The target was a DUF4412 domain-containing protein from Planctomycetia.

Target sequence: MPLKAPTLLLLLASPVCAAGSYKEAPQEVELTINGEKHLLMEGQASRIEVNGRAVSARVVRRPASTLKVDRFTFTYPSSFSLLKSQDGGDSSASWMLKGKKCQLTIHRKDKSTTLEFLTEHMSEFYKGISDVKRVREKSVSLTCGSRTVKGVRFLMDTKREGTNYQDYFQLPVKSERYNYFLVVHAKPGDTEADQAKDMLASTLQ

Starting nanobody, numbered sequentially along its chain: DVQLQESGGGLVQAGGSLRLSCAASGSKIEDFNVGWWRQAPGKEREFVARIYILGYKELADSVKGRFTISIDSAENTLALQMNRLKPEDTAVYYCFAYSRKKYWGQGTQVTVSS

Co-folded model of the target and the binder:
């Protein structure tokens, strides 16, 4: 009696992009099984040969990805690309998550760095950008489990690109050596940015 | 506290290039807002370039496109790459760091001959 070909469903984590590449459409994926390489189109069932047997395989992106920052793990939407962390030596580092129209960056700084220091000159800095017509500073909040984290929003009216914002938060994580900050760049009403903030914040419980 | 020491100044002909370096000790330079000011004879000190603690860069209009500012975290140094130098760039260049206090280097002379 002939055996039916087995079906293999493969799940992959979202790719980590080192050079700022952003993927919006299905991509060709190279999968290695037992030293053999197979080319698959993301999201489509493909027949491949594994150990002489035909199998059906499908590669899908998970809806969420994880990012490890020192001892902490953050969750972010799979549609975001992780750009290479900058080398900040012993005390500083950053991890940038790039969406279609938004960017979230986690910054590690020395324990002496405060949110107030990070933000005290930024209104004047943004006003100095030639495309920027007006800067407004507002309070903003991020819900991290049972905690509400207050932050600073800079709203920028621009000549060419409409209104956008930069949000600054100190993340409520415990570390003896470091403080961690989240900076969000997006347009008001950007649901992608809102989802990413919520997903990242939900892992800080 | 941080101590700052500039180097790399000197005499150069117009159109030439120089690279200034500022070595920091006592603290990590990446934990400060850092930059360069300059002072020409008979003039007030003027802003040249700055890197904010989160990496945003700002250059004076007079040097945009000619000067580049950078940090080397491994060497704990701030650099100013100066290209297409003009006689009006002649000045003493000061390294600057700011957190709660302002810290200045002693300055390095840059002279651009016509």
């Amino acid at each position: 009696m002939p055996l039916k070909a087995p079906t293999l469903l493969l799940l992959l984590a979202s790719p980590v992009c080192a050079a700022g590449s952003y993927k919006e459409a299905p991509q060709e994926v190279e999968l290695t099984i037992n030293g053999e390489k197979h080319l698959l189109m993301e999201g489509q069932a493909s027949r491949i040969e594994v150990n002489g047997r035909a199998v059906s395989a499908r590669v899908v992106r998970r809806p969420a990805s994880t990012l490890k920052v020192d001892r902490f793990t953050f969750t972010y939407p799979s549609s975001f690309s992780l750009l290479k962390s900058q080398d900040g030596g012993d005390s500083s580092a950053s991890w940038m998550l790039k969406g279609k129209k938004c960017q979230l960056t986690i910054h590690r700084k020395d324990k002496s760095t405060t949110l107030e220091f990070l933000t005290e000159h930024m209104s004047e800095f943004y006003k100095g950008i030639s495309d920027v017509k007006r800067v407004r500073e507002k309070s903003v909040s991020l819900t991290c489990g049972s905690r509400t984290v207050k932050g600073v929003r800079f709203l920028m009216d621009t000549k060419r690109e409409g209104t956008n914002y930069q949000d600054y938060f100190q993340l409520p994580v415990k570390s003896e050596r470091y403080n961690y900050f989240l900076v969000v760049h997006a347009k008001p009403g950007d649901t992608e940015a809102d989802q990413a903030k919520d997903m990242l914040a939900s892992t800080l419980q | 506290d941080v101590q700052l020491q500039e180097s790399g100044g000197g005499l150069v002909q117009a159109g030439g290039s120089l690279r200034l370096s500022c070595a920091a000790s006592g603290s990590k330079i990446e934990d400060f807002n850092v930059g360069w000011w300059r002072q020409a004879p008979g003039k007030e000190r003027e802003f040249v370039a700055r890197i904010y603690i989160l990496g945003y860069k700002e250059l004076a209009d007079s040097v945009k496109g000619r000067f580049t500012i950078s940090i080397d975290s491994a060497e704990n140094t701030l650099a100013l790459q100066m290209n297409r130098l003009k006689p009006e760039d002649t000045a003493v260049y000061y390294c600057f760091a700011y957190s709660r206090k302002k810290y200045w280097g002693q300055g390095t002379q840059v002279t651009v001959s016509s």

All structures and binding outcomes described here were computed, and none was measured.

The first step combined Y52K in CDR2 with Y98R in CDR3 and was expected to leave affinity about the same. The binder's K52 gave up packing on the target's H121 and F125, stayed against M122 and hydrogen-bonded to the E120 backbone. Its R98 traded packing on the target's F117 and a hydrogen bond to E120 for a salt bridge with that glutamate. Polar gains may have offset the lost aromatic packing. The starting design remained the incumbent.

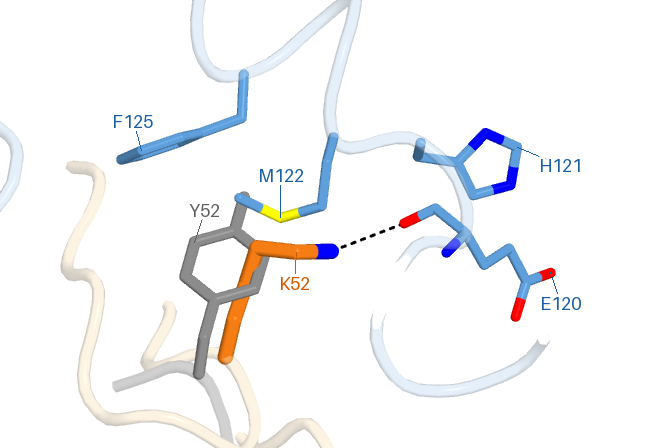
Y52K beside the target's E120, H121, M122 and F125, with the old side chain gray, the new one orange and target residues blue. In every panel, a dashed line is a polar contact in that particular model; the text goes by what most predictions agree on, which may be fewer bonds.

Two CDR1 edits, D31N and N33E, came next and were expected to enhance affinity. The binder's D31 had hydrogen-bonded to the target's S91 and S92 but lay close to the like charge of D110. Neutral N31 lost those bonds and still packed on D110, now without the repulsion. Binder position 33 exchanged packing on the target's F117 for a hydrogen bond to H121. Either change could have helped, and both passed into the new incumbent.

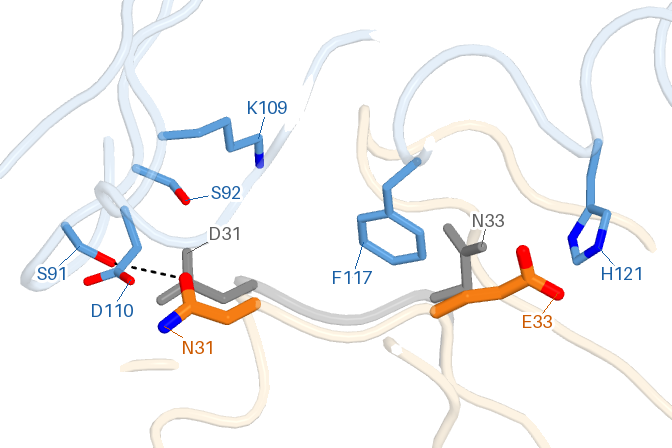
D31N and N33E with the target's S91, S92, D110, F117 and H121.

With N31D and the CDR3 edit R100Y, a large reduction in affinity was expected. The restored aspartate again faced the target's D110, without recovering its serine bonds, and the binder's E33 and Y52 lost their contacts with the target's H121. Neither side chain at binder position 100 touched the target steadily. Charge repulsion was a plausible cause, though R100Y could not be cleared. The incumbent was kept.

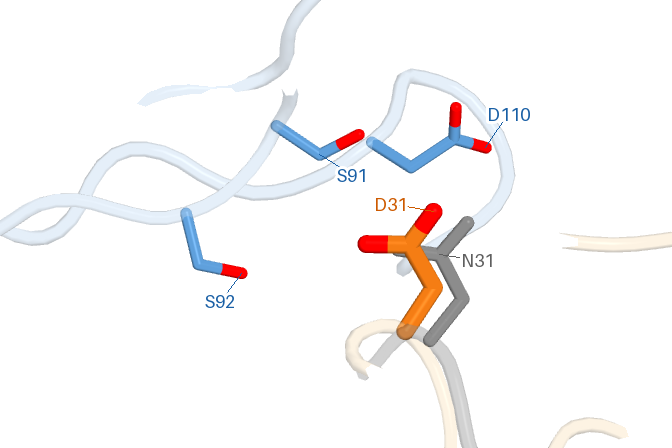
N31D near the target's S91, S92 and D110.

E30H in CDR1, paired with Y98L, was expected to reduce affinity sharply. The binder's E30 had bonded to both the side chain and backbone of the target's S91; histidine kept the side-chain bond and packed on S92. The binder's Y98 had lain against the target's F117, E120 and H121 while hydrogen-bonding to E120, whereas leucine, shorter and lacking a hydroxyl, reached only H121. The pose shifted and the binder's E33 lost its hydrogen bond. Both edits were dropped.

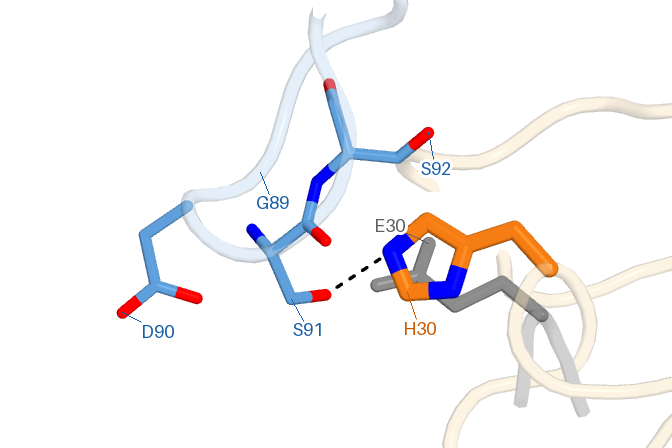
E30H at the target's G89, D90, S91 and S92.

The following step made R50K in CDR2 and S99Q in CDR3, a pair expected to enhance affinity. The binder's S99 had only grazed the target's F117, and the longer glutamine packed against the ring. Its K50 brushed the target's H121, where arginine had made no steady contact, and its E33 added packing on the same histidine. Fuller coverage of this helix probably accounted for the gain. The design became the incumbent.

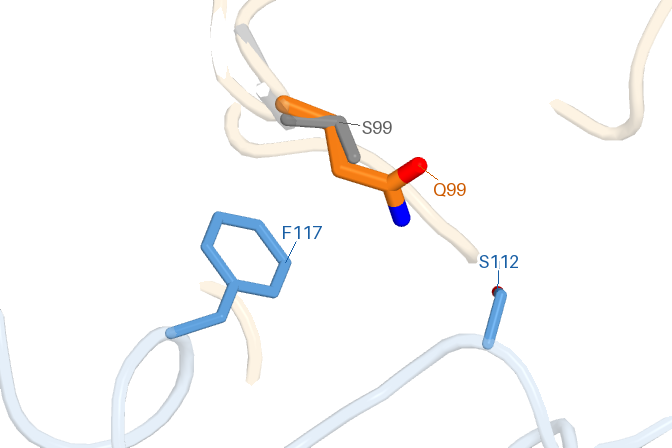
S99Q with the target's S112 and F117.

E30V and Y52I together were expected to reduce affinity greatly. Valine packed on the target's S92 but had no polar group to maintain the bonds to S91. Isoleucine stayed against the target's M122 and F125 and lost H121, as did the binder's E33. New hydrogen bonds from the binder's N31 to the target's D110 apparently did not compensate, and the incumbent stood.

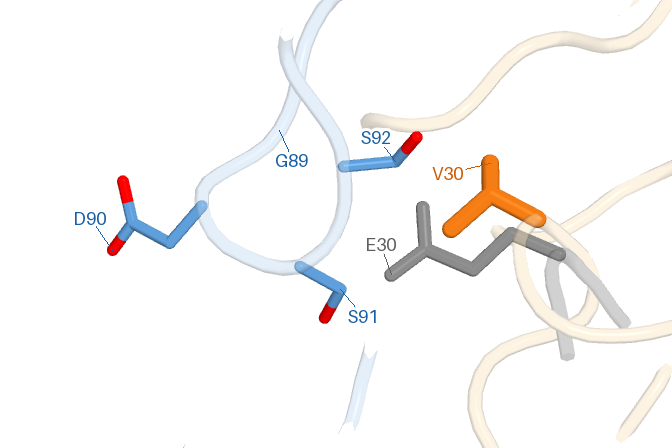
E30V beside the target's G89, D90, S91 and S92.

For L54M and E58K, both in CDR2, the expectation was enhanced affinity. The flexible methionine kept leucine's packing on the target's H107, L118 and Y168 and added M122. The binder's K58 only skimmed the target's E124, but that glutamate now formed a salt bridge with the binder's K50 and a hydrogen bond with its Y52, which left the target's M122. Replacing a nearby acid with a base may have made E124 easier to engage. Both edits were carried forward in the new incumbent.

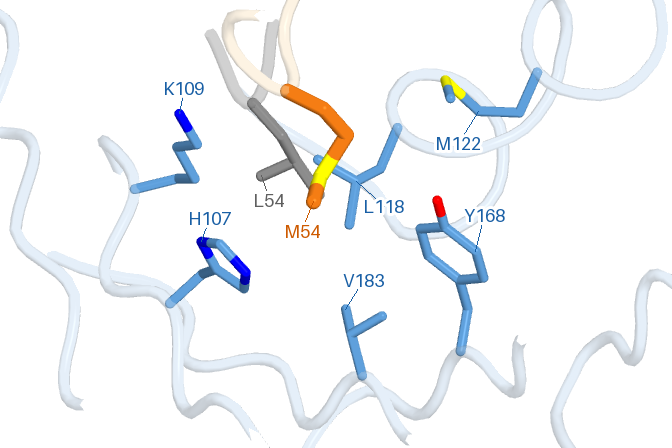
L54M among the target's H107, K109, L118, M122, Y168 and V183.

A step combining I53Y in CDR2 with Y98K was expected to reduce affinity substantially. The new tyrosine retained isoleucine's backbone bond to the target's K109 and its packing on F117 and L118, and added contacts with K109 and T113. Lysine, however, held only the target's H121, leaving F117 and forming no salt bridge with E120. The binder's Y52 also lost its bond to the target's E124. These losses seemed to outweigh the additions, and neither edit was kept.

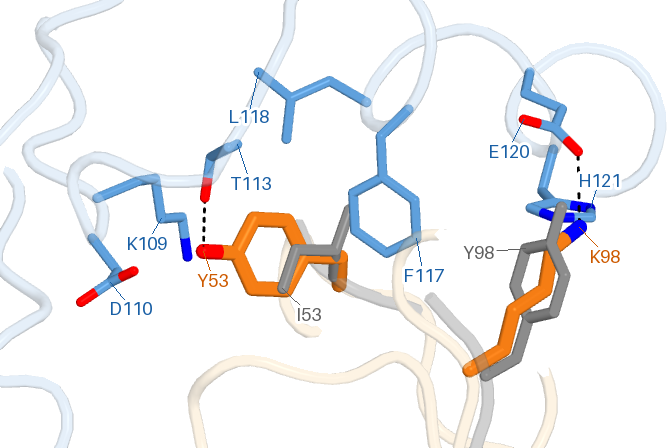
I53Y and Y98K with the target's K109, T113, F117, L118, E120 and H121.

The CDR1 edits K28L and E33D brought a steep expected reduction in affinity. Binder position 28 was marginal with either residue. Aspartate preserved the charge at binder position 33 but, one methylene shorter, packed on the target's F117 instead of bonding to H121. Both bonds to the target's E124 disappeared too, as did the binder's M54 contact with M122. Reach therefore seemed to matter beyond charge alone. The incumbent was unchanged.

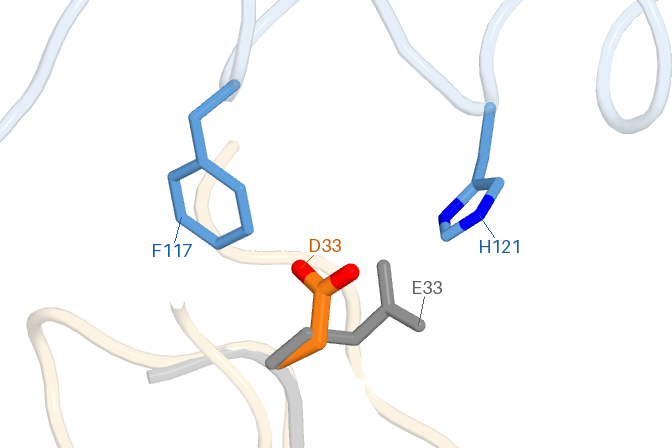
E33D with the target's F117 and H121.

Y56H and K58F, both in CDR2, were expected to reduce affinity. Histidine packed on the target's M122 and F125 as tyrosine had, while phenylalanine swapped a glancing contact with the target's E124 for one with G128. The binder's M54 slipped off the target's M122. A smaller, more polar ring or the loss of a positive charge near this acidic helix could have been responsible. Both were discarded.

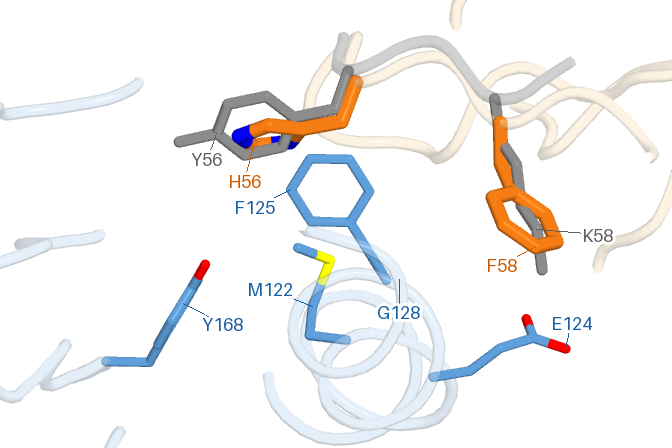
Y56H and K58F near the target's M122, E124, F125 and G128.

Affinity was expected to fall markedly with Y52F and Y98L. Phenylalanine preserved the packing on the target's H121 and F125 but lacked the hydroxyl that had bonded to E124. Leucine lost the bond to the target's E120 and scarcely met F117 and H121. The binder's E33 also lost its hydrogen bond, and its M54 left the target's Y168. Hydrophobic contact alone appeared insufficient along this partly polar helix, and the incumbent stayed.

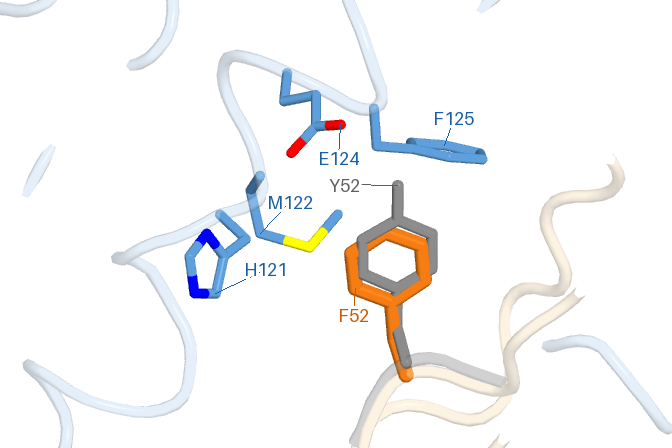
Y52F against the target's H121, M122, E124 and F125.

M54F with Y98K was expected to reduce affinity severely. The complex could not be modelled with confidence, so what replaced the contacts of the binder's M54 and Y98 was unknown, and neither edit could be singled out. The pair was set aside.

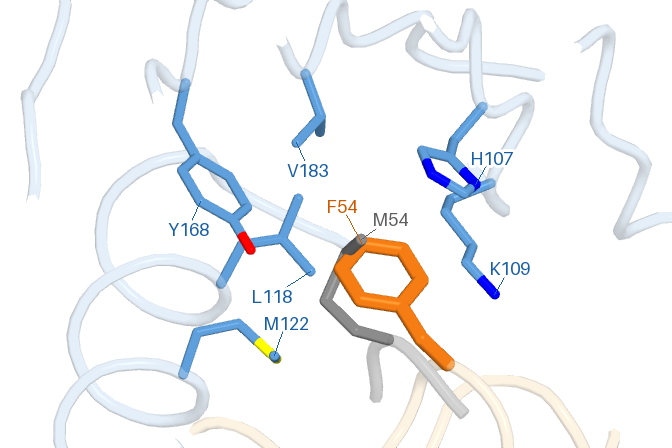
M54F with the target's H107, K109, L118, M122, Y168 and V183.

Next came Y56K and R100Y, with affinity expected to drop considerably. Lysine kept the target's F125 but lost M122, which the binder's M54 also released. The binder's Y100 gained a hydrogen bond to the target's T114 and packing on F117, to no net benefit. A charged chain was probably a poor substitute for a ring on the hydrophobic patch, although R100Y had also accompanied an earlier large loss. The incumbent was retained.

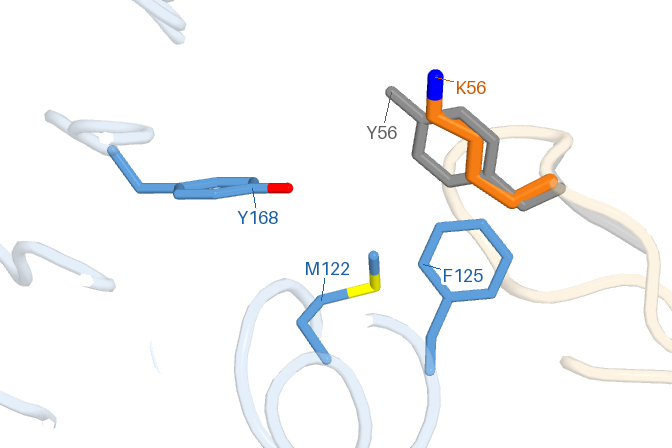
Y56K beside the target's M122, F125 and Y168.

Pairing K28R with M54F was expected to reduce affinity by a wide margin. Arginine, like lysine, only brushed the target's loop around S91, though the binder's E30 lost its bond to that serine's backbone. Phenylalanine packed on the target's H107, L118 and Y168 but took up K109 in place of M122. The rigid ring may have fitted this site less well than an aliphatic chain. Neither edit survived.

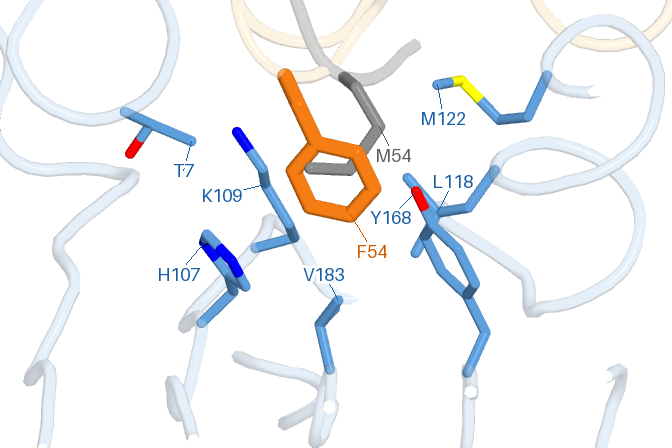
M54F amid the target's H107, K109, L118, M122 and Y168.

A large reduction in affinity was expected from E33S and M54L. Serine still hydrogen-bonded to the target's H121 but no longer packed on it, and leucine met the same target residues as methionine, including M122. The local contacts thus explained little. The clearer losses lay elsewhere: the binder's Y52 and Y98 gave up their bonds to the target's E124 and E120, and Y98 came off F117. Glutamate may have helped seat these neighbours. The incumbent held.

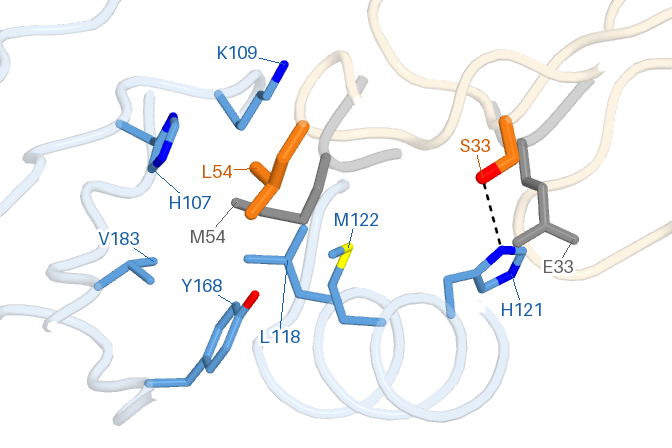
M54L and E33S with the target's H107, L118, H121, M122 and Y168.

E33K and Y56D, which reversed one charge and introduced another, were expected to reduce affinity strongly. Lysine left the target's H121 for a salt bridge with E120, packing on F117 and bonds to the helix backbone. Aspartate touched the target's F125 but not M122. Both bonds to the target's E124 were lost, along with the binder's M54 contact with M122. The new salt bridge evidently could not make up for this, and both edits were abandoned.

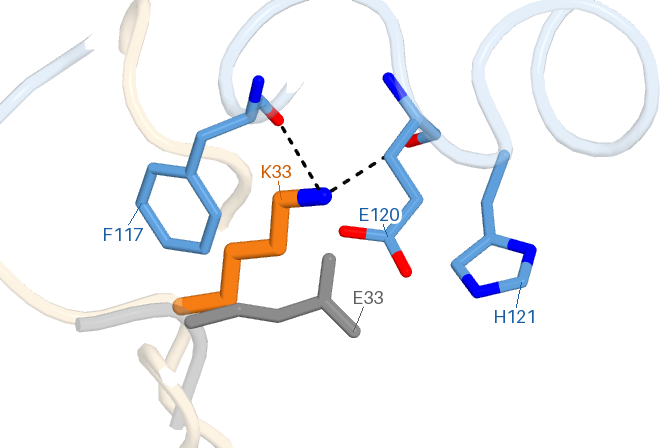
E33K with the target's F117, E120 and H121.

In CDR3, Y98S and R100K were expected to reduce affinity. Serine only grazed the target's F117 and reached neither E120 nor H121, while binder position 100 remained without steady contact. The missing tyrosine was the likelier cause, though the contacts did not show why this loss was milder than those involving leucine. The incumbent remained.

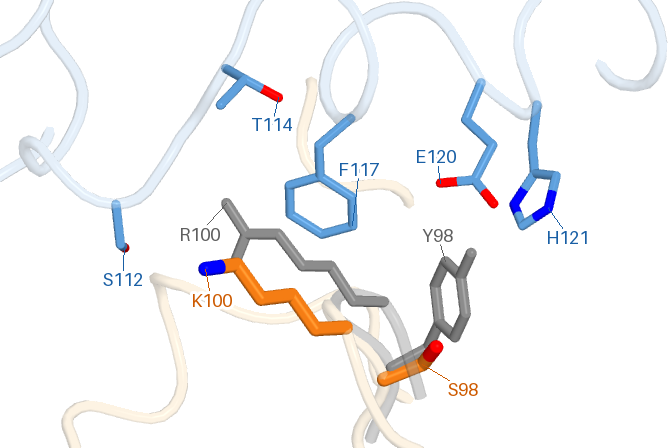
Y98S and R100K near the target's S112, T114, F117, E120 and H121.

Y56H combined with Y98L was expected to reduce affinity heavily. Histidine again kept the target's M122 and F125, but leucine made only faint contact with F117 and H121 and none with E120. The binder's E30 lost its bond to the backbone of the target's S91, and its E33 stopped packing on H121. Since Y56H had featured in a milder loss, Y98L was suspected of contributing, though it was never tested alone. Neither edit was adopted.

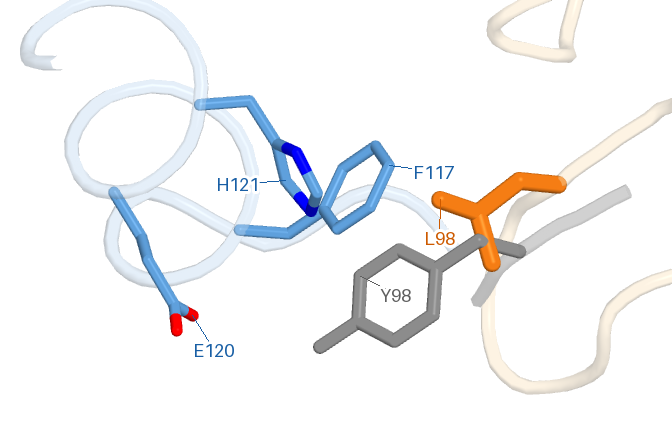
Y98L with the target's F117, E120 and H121.

The best design overall was the incumbent from the seventh step, carrying D31N, N33E, R50K, L54M, E58K and S99Q. It was expected to enhance affinity greatly over the start, and its interface was modelled with confidence.

Final sequence: DVQLQESGGGLVQAGGSLRLSCAASGSKIENFEVGWWRQAPGKEREFVAKIYIMGYKKLADSVKGRFTISIDSAENTLALQMNRLKPEDTAVYYCFAYQRKKYWGQGTQVTVSS

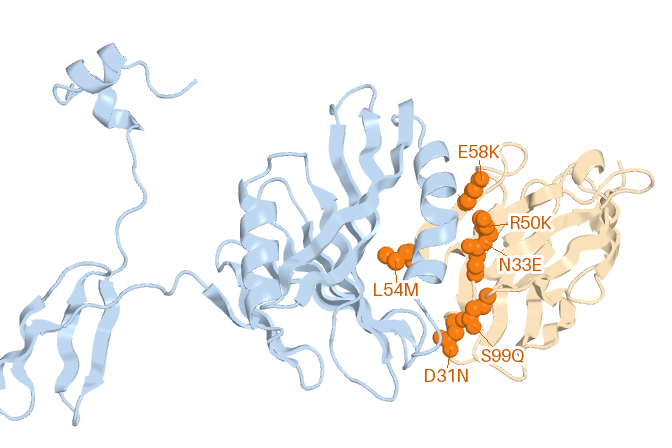
The final complex, with the target pale blue, the binder pale orange and side chains that differ from the start as orange spheres.

Because edits always came in pairs, preferences at single positions remained inferences. The predictions favored a binder that covered the hydrophobic residues of the target's helix from F117 to F125 while also bonding to its polar ones. In CDR2 this meant I53 against the target's F117 and L118, with a backbone bond to K109; an aliphatic chain, preferably M54, among the target's H107, L118, M122 and Y168; and Y56 over the target's M122 and F125. The binder's Y52 and Y98 each supplied a ring for packing and a hydroxyl for a target glutamate, E124 and E120 respectively. Lysine and arginine together had been tolerated at these two positions in the starting design, but without gain.

Around that core, the predictions favored the reach of the binder's E33 to the target's H121, lysines at binder positions 50 and 58 near the target's E124, and the binder's Q99 packing on the target's F117 and bonding to S112. At the target's loops they favored the binder's E30 bonded to S91, its neutral N31 beside D110, and its framework S73 bonded to the G89 backbone. They disfavored designs with an acid facing the target's D110, a shortened or positive side chain at binder position 33, phenylalanine at 54, a charge at 56, or no polar group at 30, 52 or 98. New contacts did not raise predicted affinity when they came at the cost of the established ones around the target's H121 and E124.